Client: The target is a transposase-associated domain-containing protein from Heracleum sosnowskyi.

Target sequence: MTSDRSWVGRYRYDESKYLTEEYKNGVDSFLKFAIDRLKDEDEGLIRCPCQKCGNEYYKDPSDVRLNLYLHGIMQWYTRWDLHGEKEPRFETGTSSGNLGYNDDNI

Starting minibinder sequence: NEALLRRRIYEAGRALLKRFAQEYKGDPKVVKALDKIIKYLKRNYKKAESASKLAASMLNAFDFYEKEHPEMKDAENEFLKMVAEVMKEYEKAQ

Here is the predicted structure of the unmutated complex.
Amino acid sequence: MTSDRSWVGRYRYDESKYLTEEYKNGVDSFLKFAIDRLKDEDEGLIRCPCQKCGNEYYKDPSDVRLNLYLHGIMQWYTRWDLHGEKEPRFETGTSSGNLGYNDDNI
Amino acid sequence: NEALLRRRIYEAGRALLKRFAQEYKGDPKVVKALDKIIKYLKRNYKKAESASKLAASMLNAFDFYEKEHPEMKDAENEFLKMVAEVMKEYEKAQ
């Protein structure tokens, strides 16, 4: 869990009905995260986490940016596991092992 | 119906950007950037695959010019409001 993803749950518009800078920066951060983790077989497409698409549809990042602006990100999508985020791992003597997760898990 | 939506985005976007160009006419660099965005919109609205693709490409154009002209953020914000309104009106008419 990161505190720098609290923007996901916040209202995205200011009093002028403009997108807040926090939201725009958050969308940039999400897109960078997702693009950095693209694989060749994805052919440049990522799942769209906007409230209309619900992570069901793959779109190019420019389309995802627009959808996140127009429809908002899913309010509870703060761990980006459908975009390549791994669960933090700590080593213990009784866990499933320190190699149970890897970078290609989605 | 996509062609109608793209045309409405073009017409409203062009009017909006021309209004901003008038407000900034004392700054020729900003006016030139706005004129380039208007020309891009004119060249592309008929051939974009969808209204969403057109709007997304316009956001990329705004981002490019905002790096040197931060005042362009107001034009982008108004463009986004217009796109949201146009798309909402279109959905209600269906």

Consultant: All the structures and effects here are computed, and none has been confirmed by experiment.

Client: The first variant changes Leu59 to Glu in the binder's third helix. The leucine rests against the target's Leu66 and Tyr69. What happens?

Consultant: This replacement is predicted to be strongly deleterious. No reliable binding arrangement emerges, so there are no new contacts to read. Burying a carboxylate against those largely nonpolar side chains probably costs too much.

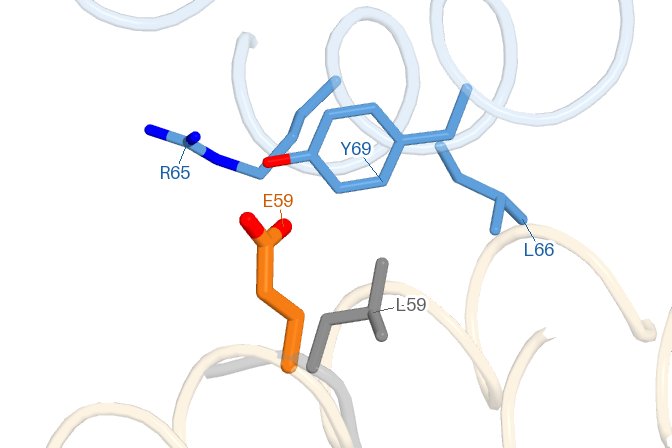
Leu59 to Glu, laid onto the earlier design's pose near target Arg65, Leu66 and Tyr69, with the old side chain gray, the new one orange and target residues blue. Only one of the repeated predictions is pictured each time, with dashes for its possible hydrogen bonds; some don't hold up in repeat predictions, and the text doesn't count them.

Client: What about Ala56 to Arg, one turn away? The alanine lies against target Ser62.

Consultant: The variant scores far below the starting design, which remains the current lead. Its placement on the target is uncertain. I suspect a spot that fits a methyl group has no room for arginine.

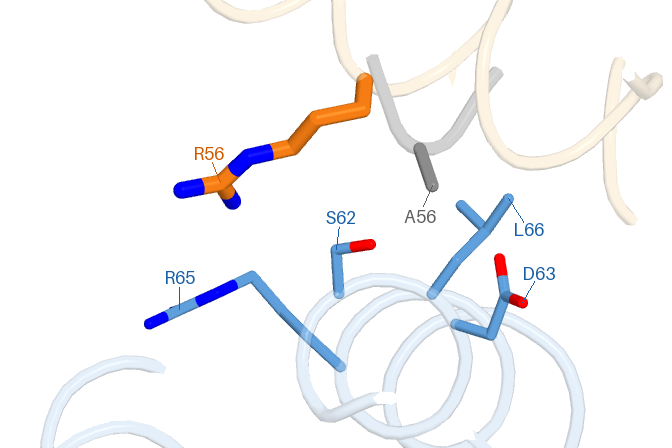
Ala56 to Arg, with target Ser62, Asp63, Arg65 and Leu66.

Client: In the binder's fourth helix, Glu76 forms a salt bridge with target Lys24. How does Glu76 to Asp fare?

Consultant: It is predicted to be neutral, and the current lead keeps glutamate. The shorter aspartate makes no lasting target contact, which suggests that this salt bridge contributes little.

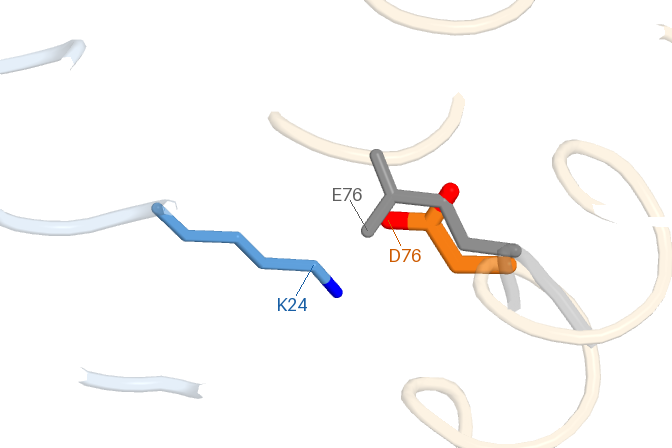
Glu76 to Asp, with target Lys24.

Client: And Lys73 to Tyr? That lysine pairs with the target's Glu21.

Consultant: The modelled interaction gets weaker. Tyrosine lies against target Tyr18 and hydrogen bonds to the backbone of target Leu19. Binder Asp74 also reaches Tyr18, while binder Asp63 and Glu66 pair with target Lys24. These gains apparently fail to offset losing the Glu21 salt bridge and binder Asn77's hydrogen bond to Lys24.

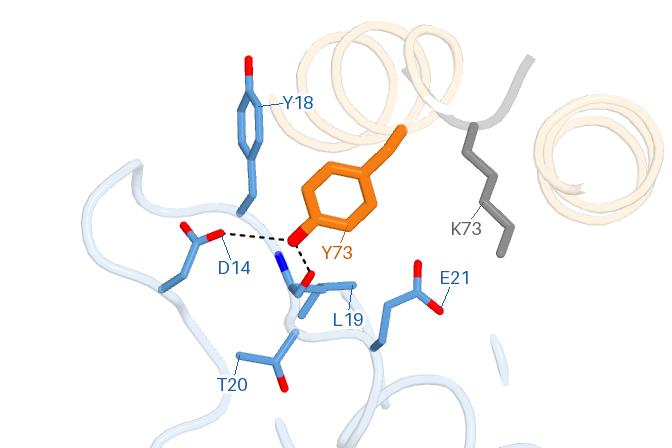
Lys73 to Tyr, with target Asp14, Tyr18, Leu19, Thr20 and Glu21.

Client: Binder Glu78 touches Tyr18, in a target loop, and hydrogen bonds to it. What does Glu78 to Lys do?

Consultant: It is predicted to weaken binding greatly, leaving no dependable model of the complex. Glutamate can accept a hydrogen bond from a tyrosine hydroxyl and a charged lysine cannot, which may explain the loss.

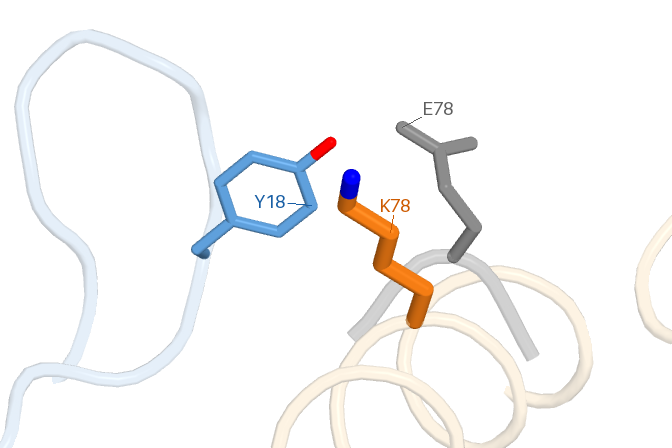
Glu78 to Lys, with target Tyr18.

Client: Binder Lys81 lies along Lys17 and Tyr18 in that loop. How about Lys81 to Met?

Consultant: That gives a poorer predicted binder. Methionine touches the same residues, so the contacts do not explain the drop. Perhaps a charged tip suits this site better.

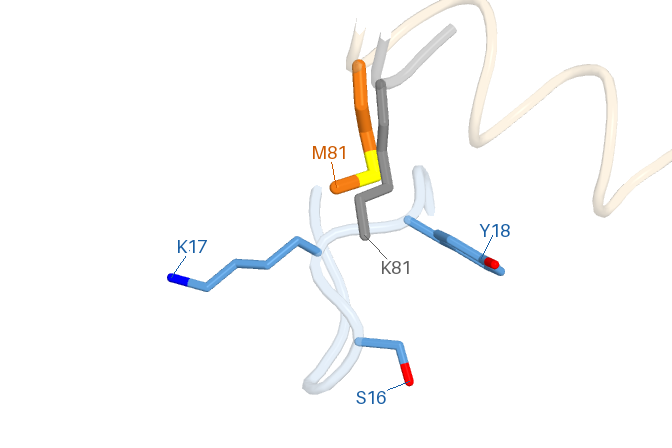
Lys81 to Met, with target Ser16, Lys17 and Tyr18.

Client: Suppose the binder's contact with target Leu66 and Tyr69 is changed by Leu59 to Phe?

Consultant: The variant scores below the current lead. Phenylalanine keeps both partners, but binder Lys53 loses target Asp63, which binder Ser52 picks up, and binder Lys73 loses target Glu21. The larger ring may nudge the binder out of position. Together with the glutamate result, this suggests both size and nonpolar character matter here.

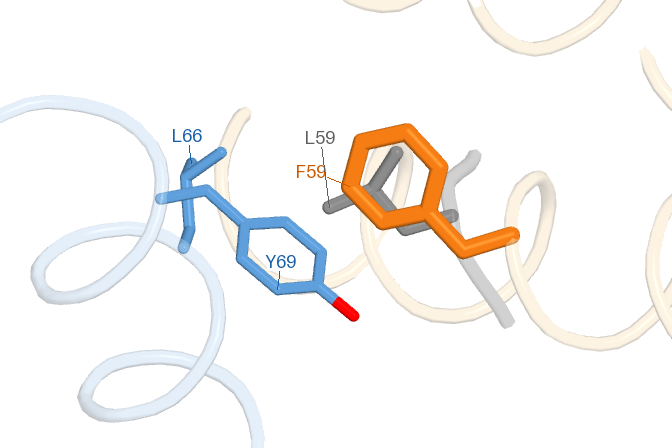
Leu59 to Phe, with target Leu66 and Tyr69.

Client: The next variant combines Asn60 to Tyr, Lys73 to Gln and Glu91 to Leu. Binder Asn60 hydrogen bonds to target Ser62, while Lys73 and Glu91 form salt bridges with target Glu21 and Lys52, respectively.

Consultant: Together they are predicted to be highly deleterious, and no trustworthy bound structure results. Lost charge pairing or the bulk of tyrosine could be responsible, but the effects cannot be separated.

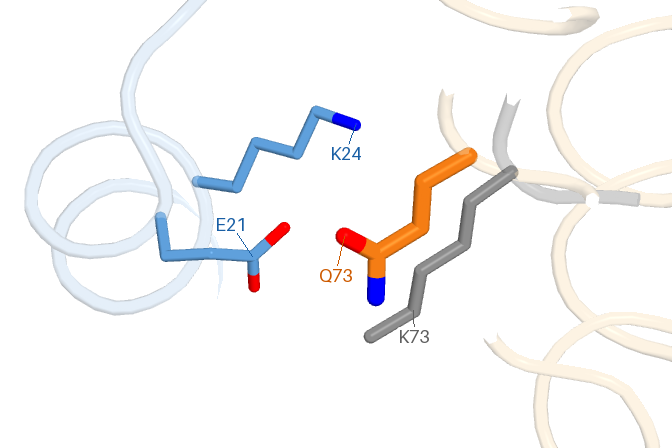
Lys73 to Gln, with target Glu21 and Lys24.

Client: What about Glu76 to Gln, Glu78 to Leu and Met87 to Gln? The original residues contact target Lys24, Tyr18 and Leu70, respectively.

Consultant: The modelled interaction gets weaker, and the binder shifts. Gln76 hydrogen bonds to Lys24, Leu78 has no steady partner, and Gln87 only grazes target Leu66 and Leu70. Binder Ser52 replaces Lys53 at target Asp63, and binder Asp63 and Glu66 replace Asn77 at Lys24. Losing the hydrogen bond to Tyr18 is a plausible cause, though no single replacement can be blamed.

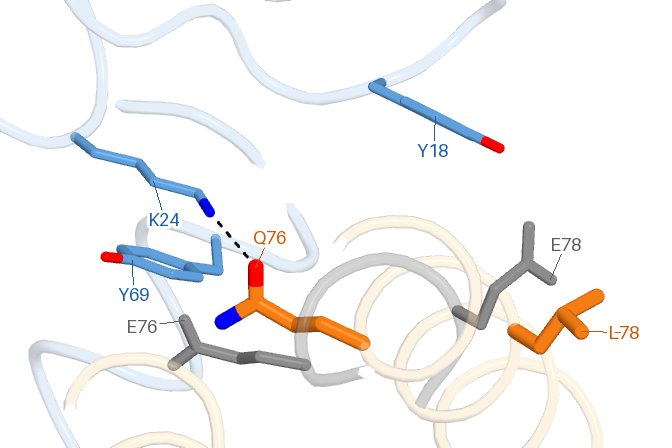
Glu76 to Gln and Glu78 to Leu, with target Tyr18, Lys24 and Tyr69.

Client: Ser52, in the binder's third helix, only brushes target Asp63 and Leu66. What comes of Ser52 to Asn?

Consultant: It is predicted to strengthen binding, and this variant becomes the current lead. Asparagine settles against Leu66 and hydrogen bonds to target Asn67. Its extra length probably lets a polar group reach a partner on the target helix that serine could not.

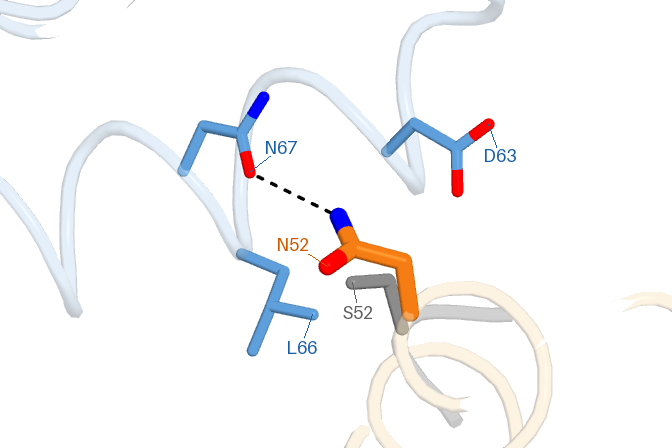
Ser52 to Asn, with target Asp63, Leu66 and Asn67.

Client: On that design, take Asp74 to Asn, Glu76 to Met and Asn77 to Lys. Here Asp74 skims target Tyr18, Glu76 skims target Lys24, and Asn77 touches Tyr18 and hydrogen bonds to Lys24.

Consultant: This is a much poorer predicted binder. Asn74 meets Tyr18, Met76 grazes target Lys24 and Tyr69, and Lys77 reaches target Lys17, Tyr18 and the Ser16 backbone. The binder moves, gaining links to target Arg65 and Lys24 but losing the hydrogen bonds made by its Asn52 and Glu78. Those losses may outweigh the gains, though the three replacements remain confounded.

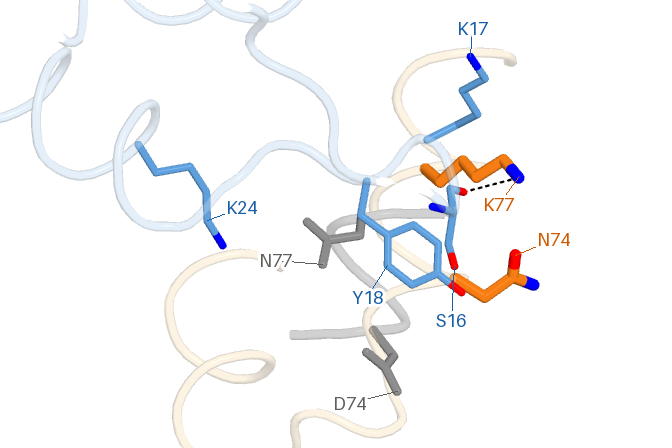
Asn77 to Lys and Asp74 to Asn, with target Ser16, Lys17, Tyr18 and Lys24.

Client: What if Asn77 to Trp is made alone, at that same spot by target Tyr18 and Lys24?

Consultant: It scores far below the current lead, with no convincing fit to the target. The large, rigid indole is probably too bulky beside the loop.

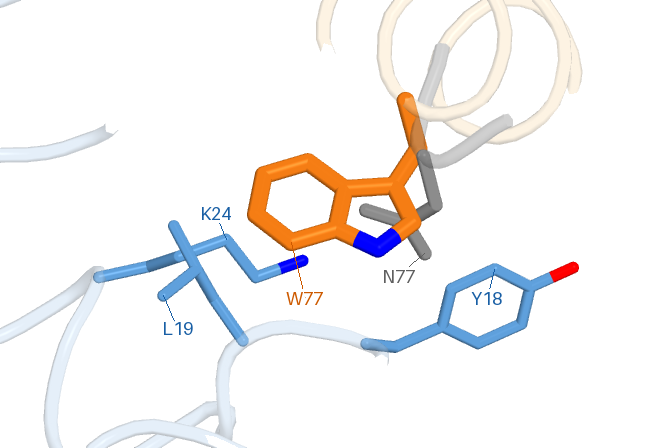
Asn77 to Trp, with target Tyr18, Leu19 and Lys24.

Client: And Asn77 to Gln, again starting from those Tyr18 and Lys24 contacts?

Consultant: That replacement is predicted to be beneficial and joins Asn52 in the current lead. Glutamine gives up the Lys24 hydrogen bond, nestles against target Tyr18 and Leu19, and hydrogen bonds to the Leu19 backbone. Binder Asp74 also closes in on Tyr18. One extra methylene seems to bring the amide within reach of the backbone without crowding the loop.

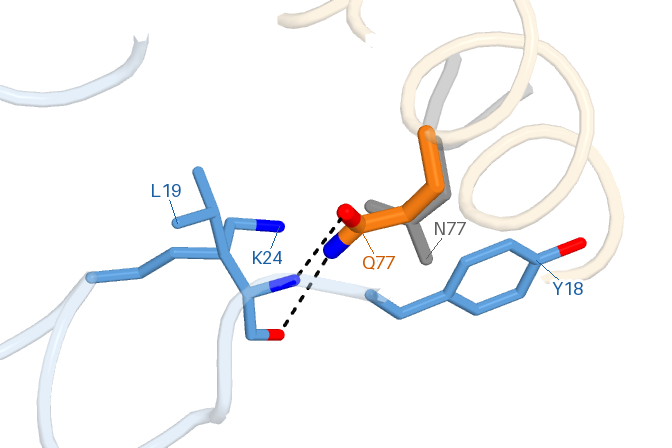
Asn77 to Gln, with target Tyr18, Leu19 and Lys24.

Client: Another variant has Ala12 to Ser, Asn60 to Pro and Ala84 to Gly. Ala12, in the binder's first helix, has no steady target contact, Asn60 hydrogen bonds to target Ser62, and Ala84 lightly touches target Leu70.

Consultant: The modelled interaction gets stronger, so all three enter the current lead. Ser12 and Pro60 make no consistent target contact, Gly84 still only grazes Leu70, and binder Leu59 gains target Arg65. Proline and glycine usually destabilize helices, and a small change in helix shape might improve the fit. The contacts leave the gain largely unexplained, and no one replacement can take the credit.

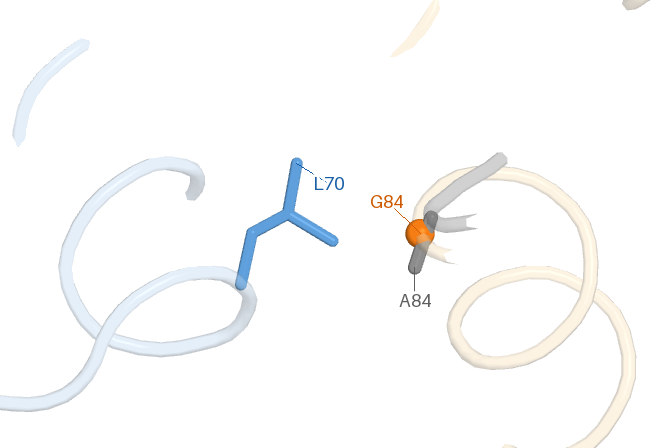
Ala84 to Gly, with target Leu70.

Client: How about Ala55 to Glu, Glu76 to Ile and Glu78 to Arg? Ala55 sits against target Leu66, Glu76 pairs with target Lys24, and Glu78 hydrogen bonds to target Tyr18.

Consultant: The combination is predicted to weaken binding sharply. The binder adopts a different pose, in which none of the new residues holds on to the target. Placing a charge beside Leu66 and removing the acceptor for Tyr18 are both plausible causes, but this variant cannot distinguish them.

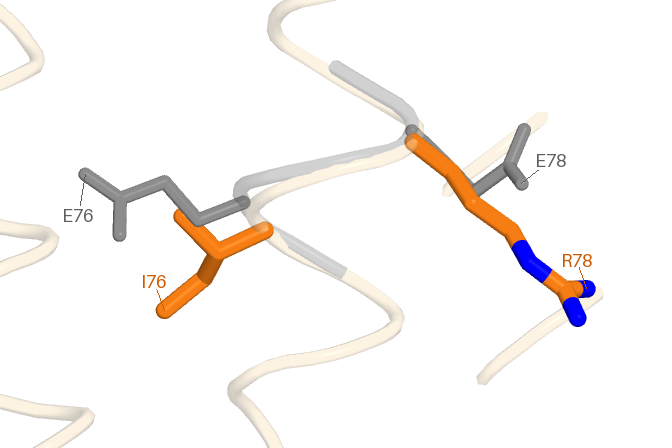
Glu78 to Arg and Glu76 to Ile, with the old binder laid onto the new pose and no target residue close enough to draw.

Client: Binder Ala56 now fits against both Ser62 and Leu66 of the target. What does Ala56 to Asn do?

Consultant: It scores far below the current lead, and the binder finds no well-defined position. As with arginine, the likely problem is a larger, polar side chain where the helices approach closely.

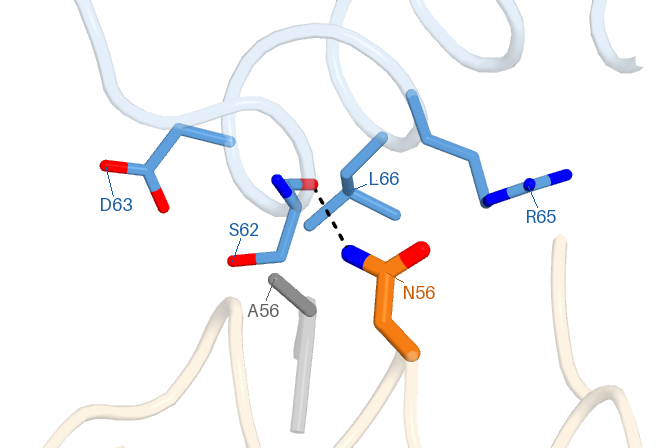
Ala56 to Asn, with target Ser62, Asp63, Arg65 and Leu66.

Client: Which design comes out best overall?

Consultant: The one carrying Ala12 to Ser, Ser52 to Asn, Asn60 to Pro, Asn77 to Gln and Ala84 to Gly. It is a far better predicted binder than the starting design, and its interface is modelled with confidence.

Final sequence: NEALLRRRIYESGRALLKRFAQEYKGDPKVVKALDKIIKYLKRNYKKAESANKLAASMLPAFDFYEKEHPEMKDAEQEFLKMVGEVMKEYEKAQ

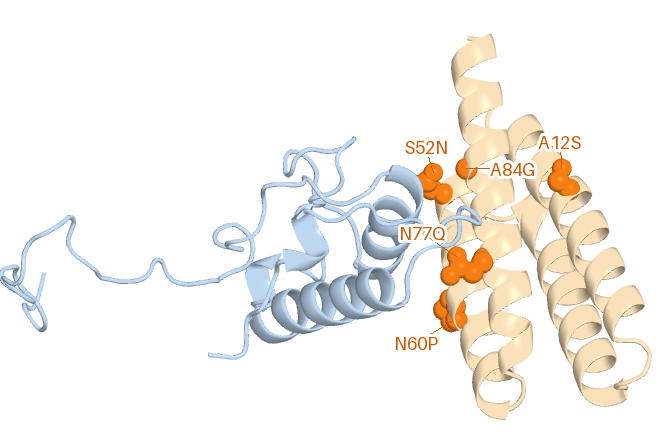
The whole final complex, with the target pale blue, the binder pale orange and side chains that differ from the start shown as orange spheres.

Client: So what does this target want from a binder?

Consultant: The predictions favor a snug, nonpolar fit against the target's Leu66, Tyr69 and Leu70, supplied by binder Ala55, Ala56, Leu59, Leu80 and Val83. Small alanine suits position 56 and leucine suits 59. Beside this patch, they favor asparagine at binder position 52 to reach target Asn67.

At the target's Tyr18 loop, they favor glutamine at binder position 77 for the Leu19 backbone, glutamate at 78 for Tyr18, and lysine over methionine at 81. Binder Lys53 pairs with target Asp60 and Asp63, and binder Glu91 with target Lys52, though neither was varied alone. Binder Glu76's salt bridge and Asn60's hydrogen bond appear dispensable.

The replacements to avoid, on these predictions, are larger polar residues at binder position 56, an acid or a bulky ring at 59, tyrosine at 73, tryptophan at 77 and a positive charge at 78.